# Mutating a minibinder against translation initiation factor 5A

The target is eukaryotic translation initiation factor 5A from Eucestoda.

Target sequence: MHKLKFIRSPHYTFEFDSRQNMGDEEFSVGDAGASMGTPIQCGAIKKNSYVIIKEKPCKIVEVSASKTGKHGSAKINFVGIDIFSGKRLEECRPSGHTVISPTVTRTECQLVSIDQDGFLELLMADNTTRSDIHGSDMLDTLKEKFENLGDNEDLLVTYISAMGQEKVVECRINTNK

Starting binder: DDDEYRQIERLLERAREILRYYLSQGNAERARRIYRRYVRVMFKVFSRRSSSSSSRRRRRRRRRFVRRLMRRMFPELER

Predicted structure:
């Protein structure tokens, strides 16, 4: 059953420009990189910071340095967890090599409702609303907690944003007092 | 502000769908909880920062508007 009344917003397509998102060329700071993050040298990578590894925004969980031979420059081995997929990724580069530290934000907002397709209506801190984020793998948890909220309780949802993607990662019950 | 009223209208349409569903299921308790949550949300949408000294009067008027709309649309849930 098609509800043509609800189709007026999805007229624009989500386009993925592979030239901008590949990141495997010697691309450095520029307009295309301004929203992607900050260049840093591999020698400056720290645990719990964010680095793009294999085109994915990763949170670094391990960093180590090694010297290969007596005359080799230091190599930095860094391991990160893709913040969206949870997959472990790693890379080893000279300490002077440049990588990108992506801008990652966390936003807490109030869950207002869940629609039949699993999209969330969210009340933001500035009291605007949005409805374009899907509950994804948190959907069943959100439905259960939301249905069991007491009269003075609200469900707060946290989503992360990086590199044009957003994903719900946490929720908590808040008491309205 | 027209943007706030558009948000209120979207919220009202969503609330009508959800509340009608739970009322048709005979689940008035859950419908009442959802109704109260939507009222609180609509108050927040209308309580956006106002720089004027008349913001208290504007908020009071907007709260009456929300209460009147919700009462008209869902009279069985007012209590």
């Amino acid at each position: 059953m098609h509800k043509l009344k609800f189709i007026r917003s999805p007229h624009y397509t989500f386009e993925f420009d592979s030239r901008q998102n590949m990141g495997d060329e010697e691309f450095s700071v520029g307009d295309a990189g301004a929203s992607m993050g900050t260049p840093i040298q591999c020698g400056a990578i720290k645990k719990n910071s964010y680095v793009i590894i294999k085109e994915k925004p990763c949170k670094i969980v391990e960093v180590s340095a090694s010297k290969t031979g007596k005359h080799g420059s230091a190599k930095i081995n860094f391991v990160g967890i893709d913040i969206f997929s949870g997959k472990r990724l790693e890379e080893c580069r000279p300490s002077g090599h440049t990588v990108i530290s992506p801008t990652v934000t966390r936003t807490e907002c109030q869950l207002v409702s869940i629609d039949q397709d699993g999209f969330l209506e969210l009340l933001m801190a500035d009291n605007t609303t949005r409805s374009d984020i899907h509950g994804s793998d948190m959907l069943d948890t959100l439905k259960e907690k939301f249905e069991n909220l007491g009269d003075n309780e609200d469900l707060l949802v946290t989503y992360i944003s990086a590199m044009g993607q957003e994903k719900v990662v946490e929720c908590r019950i808040n008491t309205n007092k | 502000d027209d943007d706030e009223y558009r948000q209120i209208e979207r919220l009202l349409e969503r609330a009508r769908e959800i509340l009608r569903y739970y009322l048709s299921q005979g689940n008035a308790e859950r419908a009442r909880r959802i109704y109260r949550r939507y009222v609180r949300v609509m108050f927040k949408v209308f309580s956006r920062r106002s720089s004027s000294s008349s913001s208290r009067r504007r908020r009071r008027r907007r709260r009456r508007f929300v209460r009147r709309l919700m009462r008209r649309m869902f009279p069985e849930l007012e209590r």

All structures and mutation effects here come from computational prediction, not measurement.

## Round 1: Q7N+Y38M

Problem: Would Q7N+Y38M outcompete the starting design, our first baseline?

Solution: No, it is predicted to lose. The binder has 79 residues, so higher numbers always belong to the target. Y38, on binder helix 2, rests against target V112 and hydrogen-bonds to S113. Methionine keeps the packing but loses the bond, while N7 gives up a faint touch on N127, T128 and T129. Either mutation could be responsible.

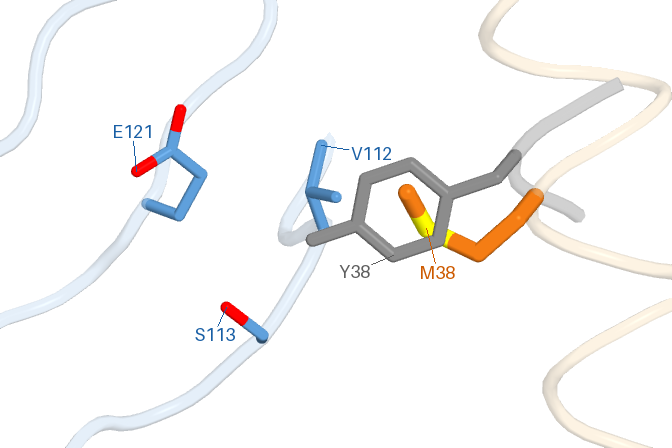
Y38M beside target V112, S113 and E121, with the old side chain gray, the new one orange and target residues blue. The close-ups each come from a single predicted structure, whose polar contacts are dashed; the discussion ignores those that don't recur across predictions.

## Round 2: R36K

Problem: Does R36K retain, exceed or fall short of the baseline's binding?

Solution: It retains it, as modelled. On helix 2, R36 forms a salt bridge with target D151, whereas lysine finds no lasting partner. That bridge appears dispensable, and the baseline stands.

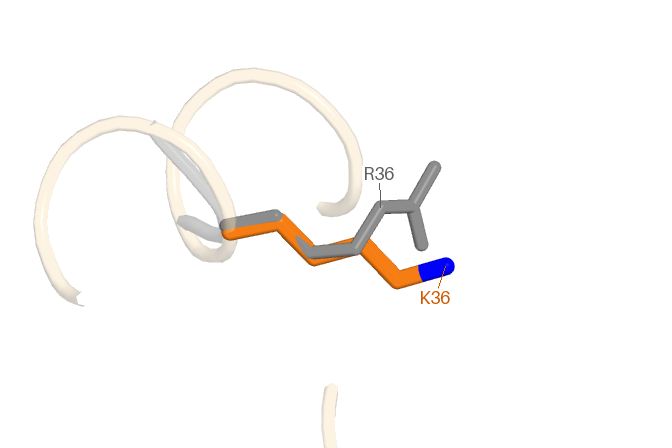
R36K, with the old binder laid onto the new pose and no target residue close enough to draw.

## Round 3: S47Q

Problem: Can S47Q out-bind the baseline?

Solution: No, the prediction is a tie. S47, on helix 2, only grazes target N127, and glutamine holds no contact. Binder Q7 gains a hydrogen bond to T129, without evident benefit. We keep serine.

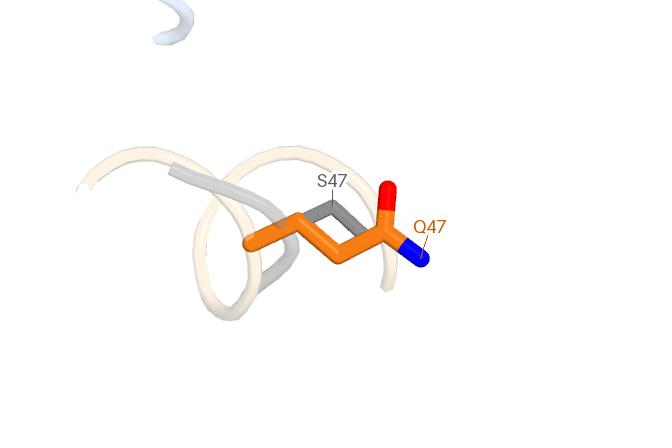
S47Q, with no target residue near enough to show.

## Round 4: R33K+R36K

Problem: Does R33K+R36K improve binding, or is it a liability?

Solution: Neither; it is computed to be neutral. R33, on helix 2, hydrogen-bonds to the target's L149 backbone and lies against D151. K33 only brushes them, and K36 again drops its bridge. The binder shifts and R14 gains a salt bridge to D115, which may compensate. The baseline stays.

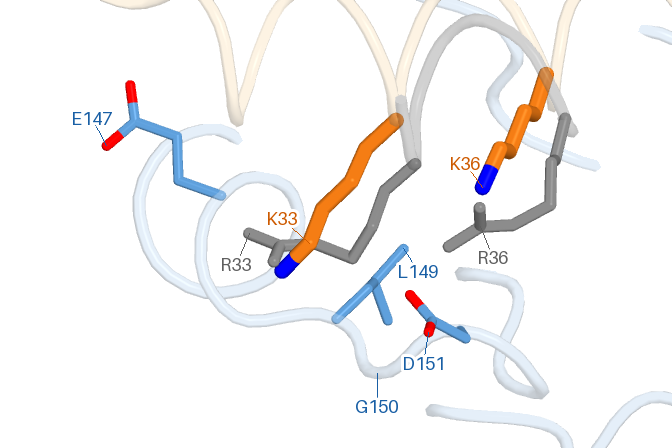
R33K+R36K near target E147, L149, G150 and D151.

## Round 5: R37Y

Problem: Would R37Y outcompete the baseline?

Solution: No, we expect it to lose. R37, on helix 2, packs against target F146, hydrogen-bonds to the E153 backbone and pairs with D154. Tyrosine makes many contacts, including hydrogen bonds to Q110 and the L111 backbone, but cannot form a salt bridge. Binder V41 also leaves V112 and L123. The new contacts apparently do not repay these losses.

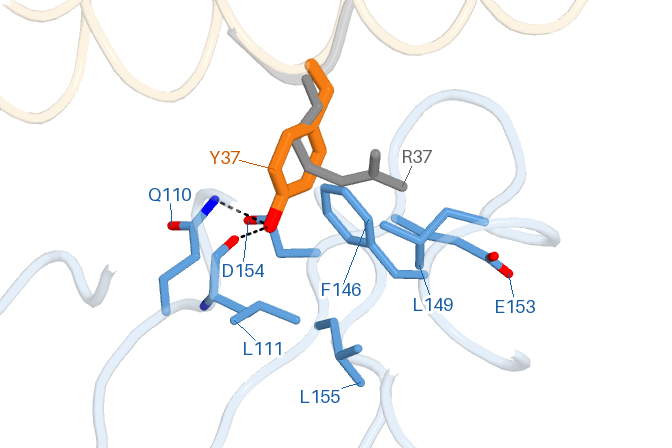
R37Y among target Q110, L111, F146, L149, E153 and D154, with the old binder laid onto the new pose.

## Round 6: R36K+Y38L

Problem: Does R36K+Y38L match, exceed or fall short of the baseline?

Solution: Its predicted binding falls short. K36 loses the D151 bridge, leucine hardly reaches target V112 and cannot bond to S113, and binder R37 leaves F146. Since R36K alone is neutral, losing the tyrosine is the likelier cause.

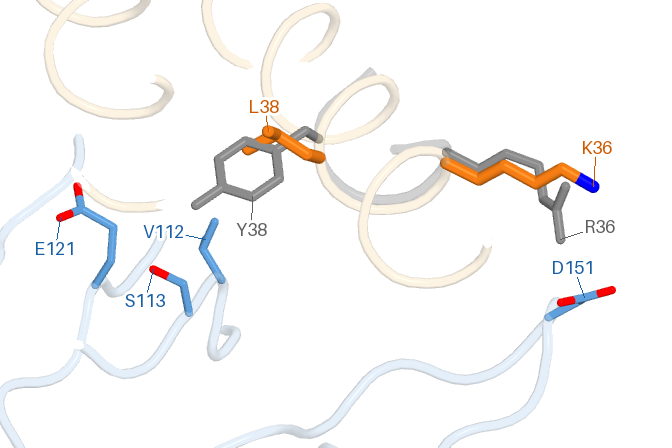
R36K+Y38L with target V112, S113, E121 and D151.

## Round 7: R10K

Problem: Can R10K out-bind the baseline?

Solution: No, it ties in the model. R10, on helix 1, skims target T129, and the shorter lysine makes no stable contact. So light a touch seems to matter little, and arginine stays.

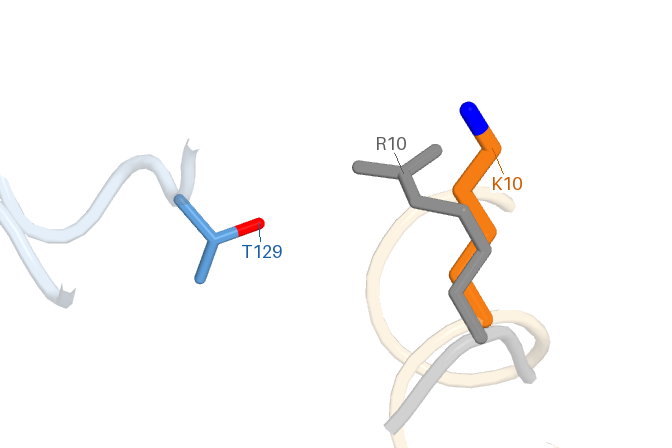
R10K beside target T129.

## Round 8: I34T

Problem: Is I34T an improvement or a liability?

Solution: It improves predicted binding and becomes the baseline. Neither residue at this helix 2 position holds a target contact, but binder I18 now settles against D115. The smaller, more polar threonine may let the helices sit differently, though the contacts do not establish why.

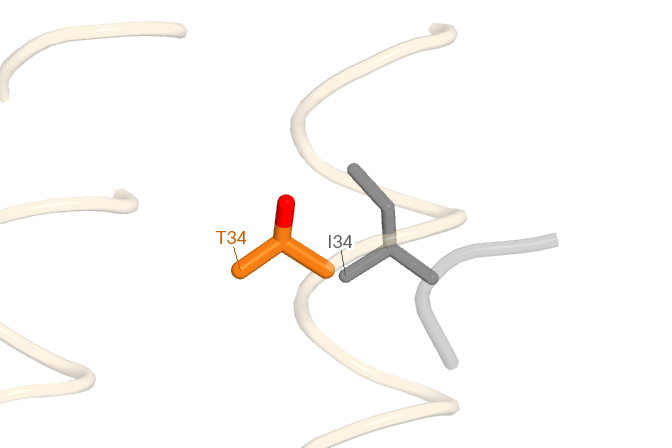
I34T, with no target residue close enough to draw.

## Round 9: S47D

Problem: Would S47D outcompete the new baseline?

Solution: Plausibly not; the two are predicted to be evenly matched. Neither serine nor aspartate engages the target here, so the added negative charge seems to go unnoticed. We keep serine.

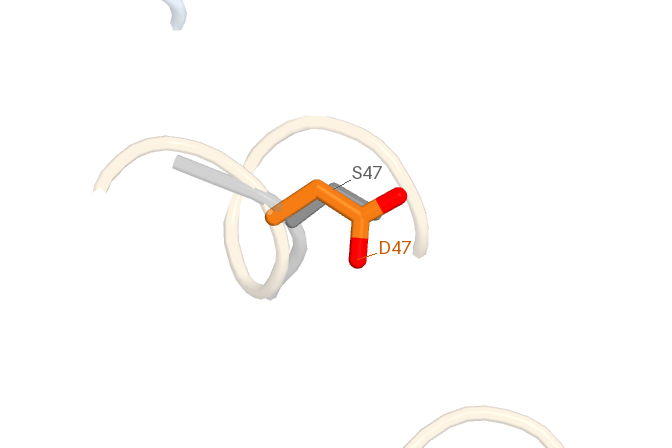
S47D, with no target residue in drawing range.

## Round 10: Q7M+L11F

Problem: Does Q7M+L11F retain, exceed or fall short of the baseline's binding?

Solution: It is predicted to fall far short. In this baseline, helix 1 sets Q7 against target T128 with a hydrogen bond to T129, while L11 lies on E121 and T129. The variant has no reliable placement, so we cannot read its contacts. Methionine's lack of an amide and phenylalanine's bulk are both suspects.

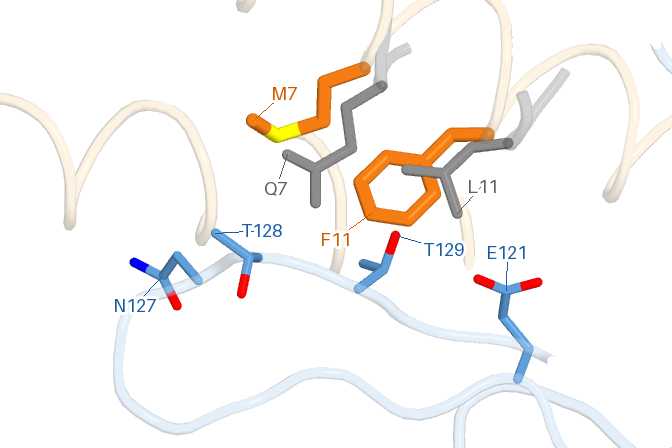
Q7M+L11F laid onto the earlier design's pose, near target E121, N127, T128 and T129.

## Round 11: R33K

Problem: Can R33K out-bind the baseline?

Solution: No, the computed result is a tie. R33 now hydrogen-bonds to the target's E147 backbone, while lysine merely grazes E147 and L149. Binder R14 gains contact with D115. As in round 4, this arginine looks replaceable, but the baseline stands.

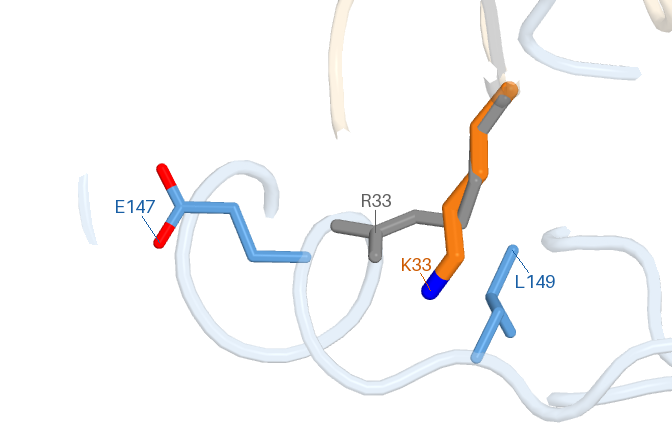
R33K near target E147 and L149.

## Round 12: E29R

Problem: Does E29R help binding or hurt it?

Solution: Neither; it is predicted to be neutral. E29, on helix 2, has no target partner. Arginine could in principle pair with target E147, but only brushes it, probably too loosely to help. Glutamate stays.

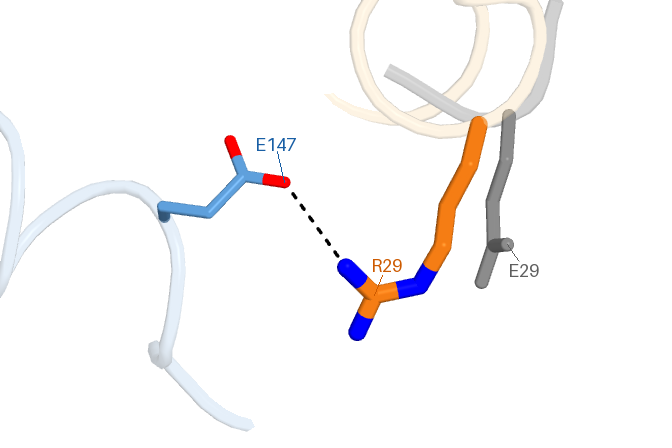
E29R beside target E147.

## Round 13: Q7A

Problem: Would Q7A outcompete the baseline?

Solution: No, it is expected to lose. Alanine gives up glutamine's packing on target T128 and its bond to T129, leaving a faint touch on N127. The pose shifts, and binder I18, R30 and Y38 lose packing on D115, E147 and S113, respectively. A methyl group may be too little to steady this end of helix 1.

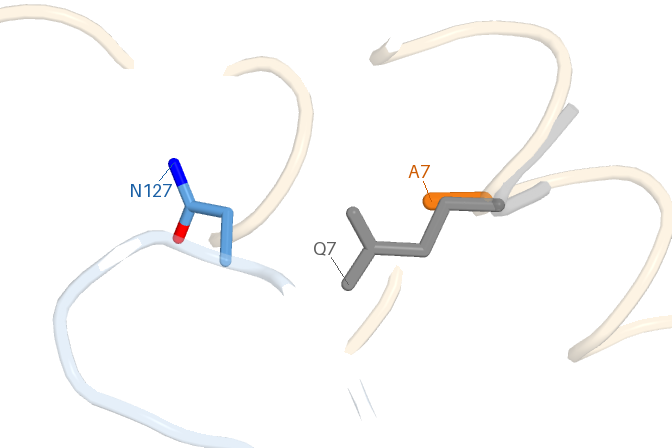
Q7A near target N127, with the old binder laid onto the new pose.

## Round 14: K44Q

Problem: Does K44Q retain, exceed or fall short of the baseline's binding?

Solution: It falls short, as modelled. K44, on helix 2, hydrogen-bonds to target Q110, lies against L123 and makes a backbone hydrogen bond with N127. Glutamine keeps only the L123 contact. In this pose, it seems unable to replace lysine's polar links.

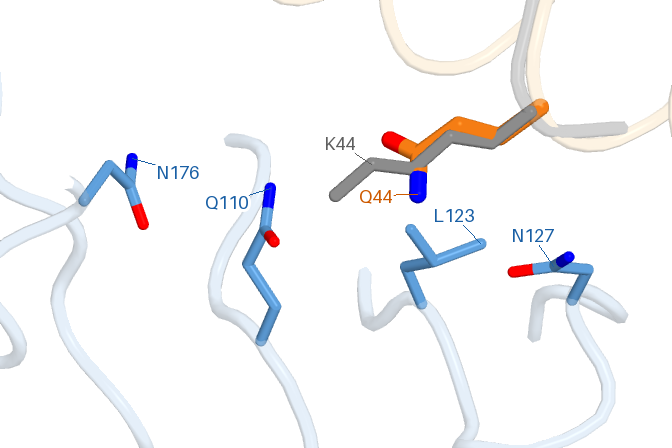
K44Q among target Q110, L123, N127 and N176.

## Round 15: Q7V+K44Q

Problem: Can Q7V+K44Q out-bind the baseline?

Solution: No, we predict a tie. The binder shifts: V7 rests on target N127 in place of glutamine's T128 and T129 contacts, and Q44 now hydrogen-bonds to Q110 and D154. Compared with round 14, valine appears to offset the cost of K44Q, perhaps through a pose that gives Q44 partners. Neither mutation is kept.

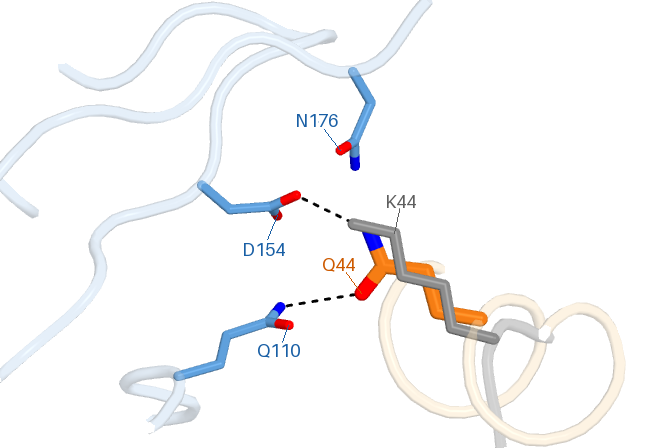
K44Q near target Q110, D154 and N176, with the old binder laid onto the new pose.

## Round 16: R30N+P75E

Problem: Does R30N+P75E improve binding, or is it a liability?

Solution: It improves predicted binding, and both mutations join I34T in the baseline. On helix 2, R30 packs and forms a salt bridge with target E147, which asparagine only skims. Position 75, on helix 3, has no target contact either way. Binder K44 even loses Q110, L123 and N127, so the contacts do not explain the gain. Replacing proline might steady the helix, but neither mutation can be credited alone.

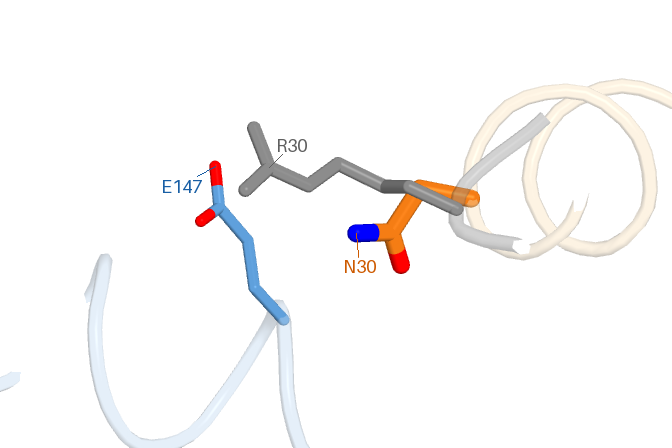
R30N beside target E147.

## Round 17: Y38T

Problem: Would Y38T outcompete this baseline?

Solution: No, it is predicted to lose by a wide margin. Tyrosine covers target V112 and S113 and bonds to S113. Threonine also has a hydroxyl but holds no contact, presumably for lack of reach. The pose shifts, and although binder K44 regains contacts, L11, I18 and Y21 on helix 1 leave T129, D115 and Q116, respectively.

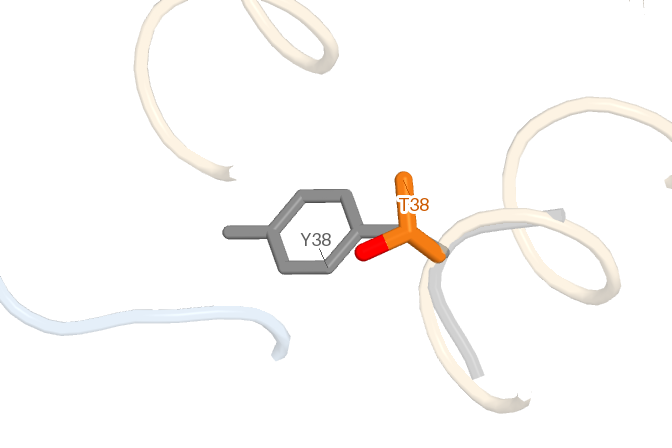
Y38T, with the old binder laid onto the new pose and no target residue close enough to draw.

## Round 18: R33K+R37N

Problem: Does R33K+R37N retain, exceed or fall short of the baseline's binding?

Solution: The prediction has it falling short. Where R33 only grazes the target, K33 hydrogen-bonds to the F146, E147 and L149 backbones. N37 keeps V112 and bonds to its backbone, but loses arginine's links to F146, E153 and D154. R33K is neutral on an earlier baseline, so R37N is the likelier cause, and as with R37Y the positive charge is gone.

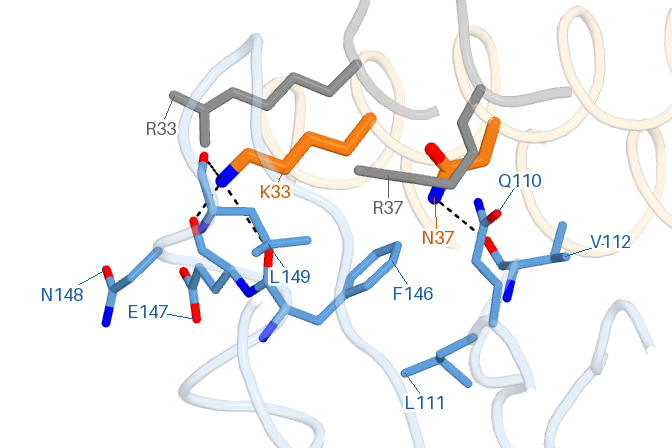
R33K+R37N among target Q110, V112, F146, E147 and L149.

## What the target wants

The best design carries R30N+I34T+P75E. It has a confidently modelled interface and is predicted to bind far better than the start.

Final binder: DDDEYRQIERLLERAREILRYYLSQGNAENARRTYRRYVRVMFKVFSRRSSSSSSRRRRRRRRRFVRRLMRRMFEELER

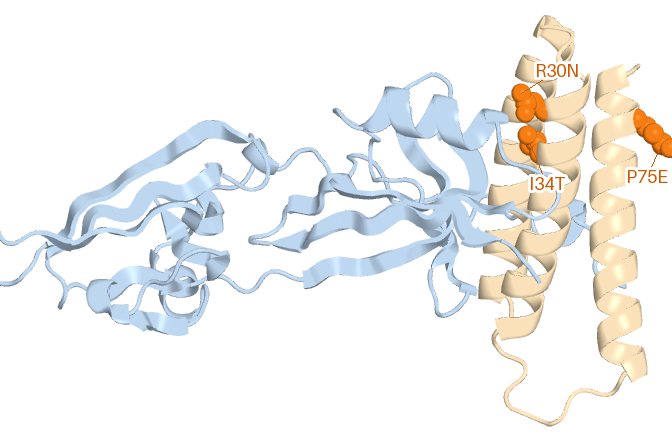
The final complex, with the target pale blue, the binder pale orange and side chains that differ from the start as orange spheres.

The predictions most clearly favor two residues on binder helix 2. Position 38 suits tyrosine, whose ring and hydroxyl can cover target V112 and bond to S113. Position 37 suits arginine, long enough to pack on V112 and F146 while reaching the E153 backbone and acidic D154. Around them, though never mutated, binder R40 also pairs with D154, hydrophobic V41 covers V112 and L123, and R48 rests on N127 and T128.

Helix 1 supplies the rest: R10 bonds to target T129, L11 lies on E121 and T129, R14 bridges acidic D115 and E121, I18 covers S113 and D115, and Y21 meets Q116. Binder positions 10, 29, 33, 36 and 47 tolerate the mutations tried, while the effects at 7 and 44 seem to depend on the pose.

The predictions argue against replacing Y38, putting a neutral residue at 37, and making Q7A, K44Q alone or Q7M+L11F. They also caution against judging by contacts alone, since the favored mutations all lie at positions with little or no target contact in the final design.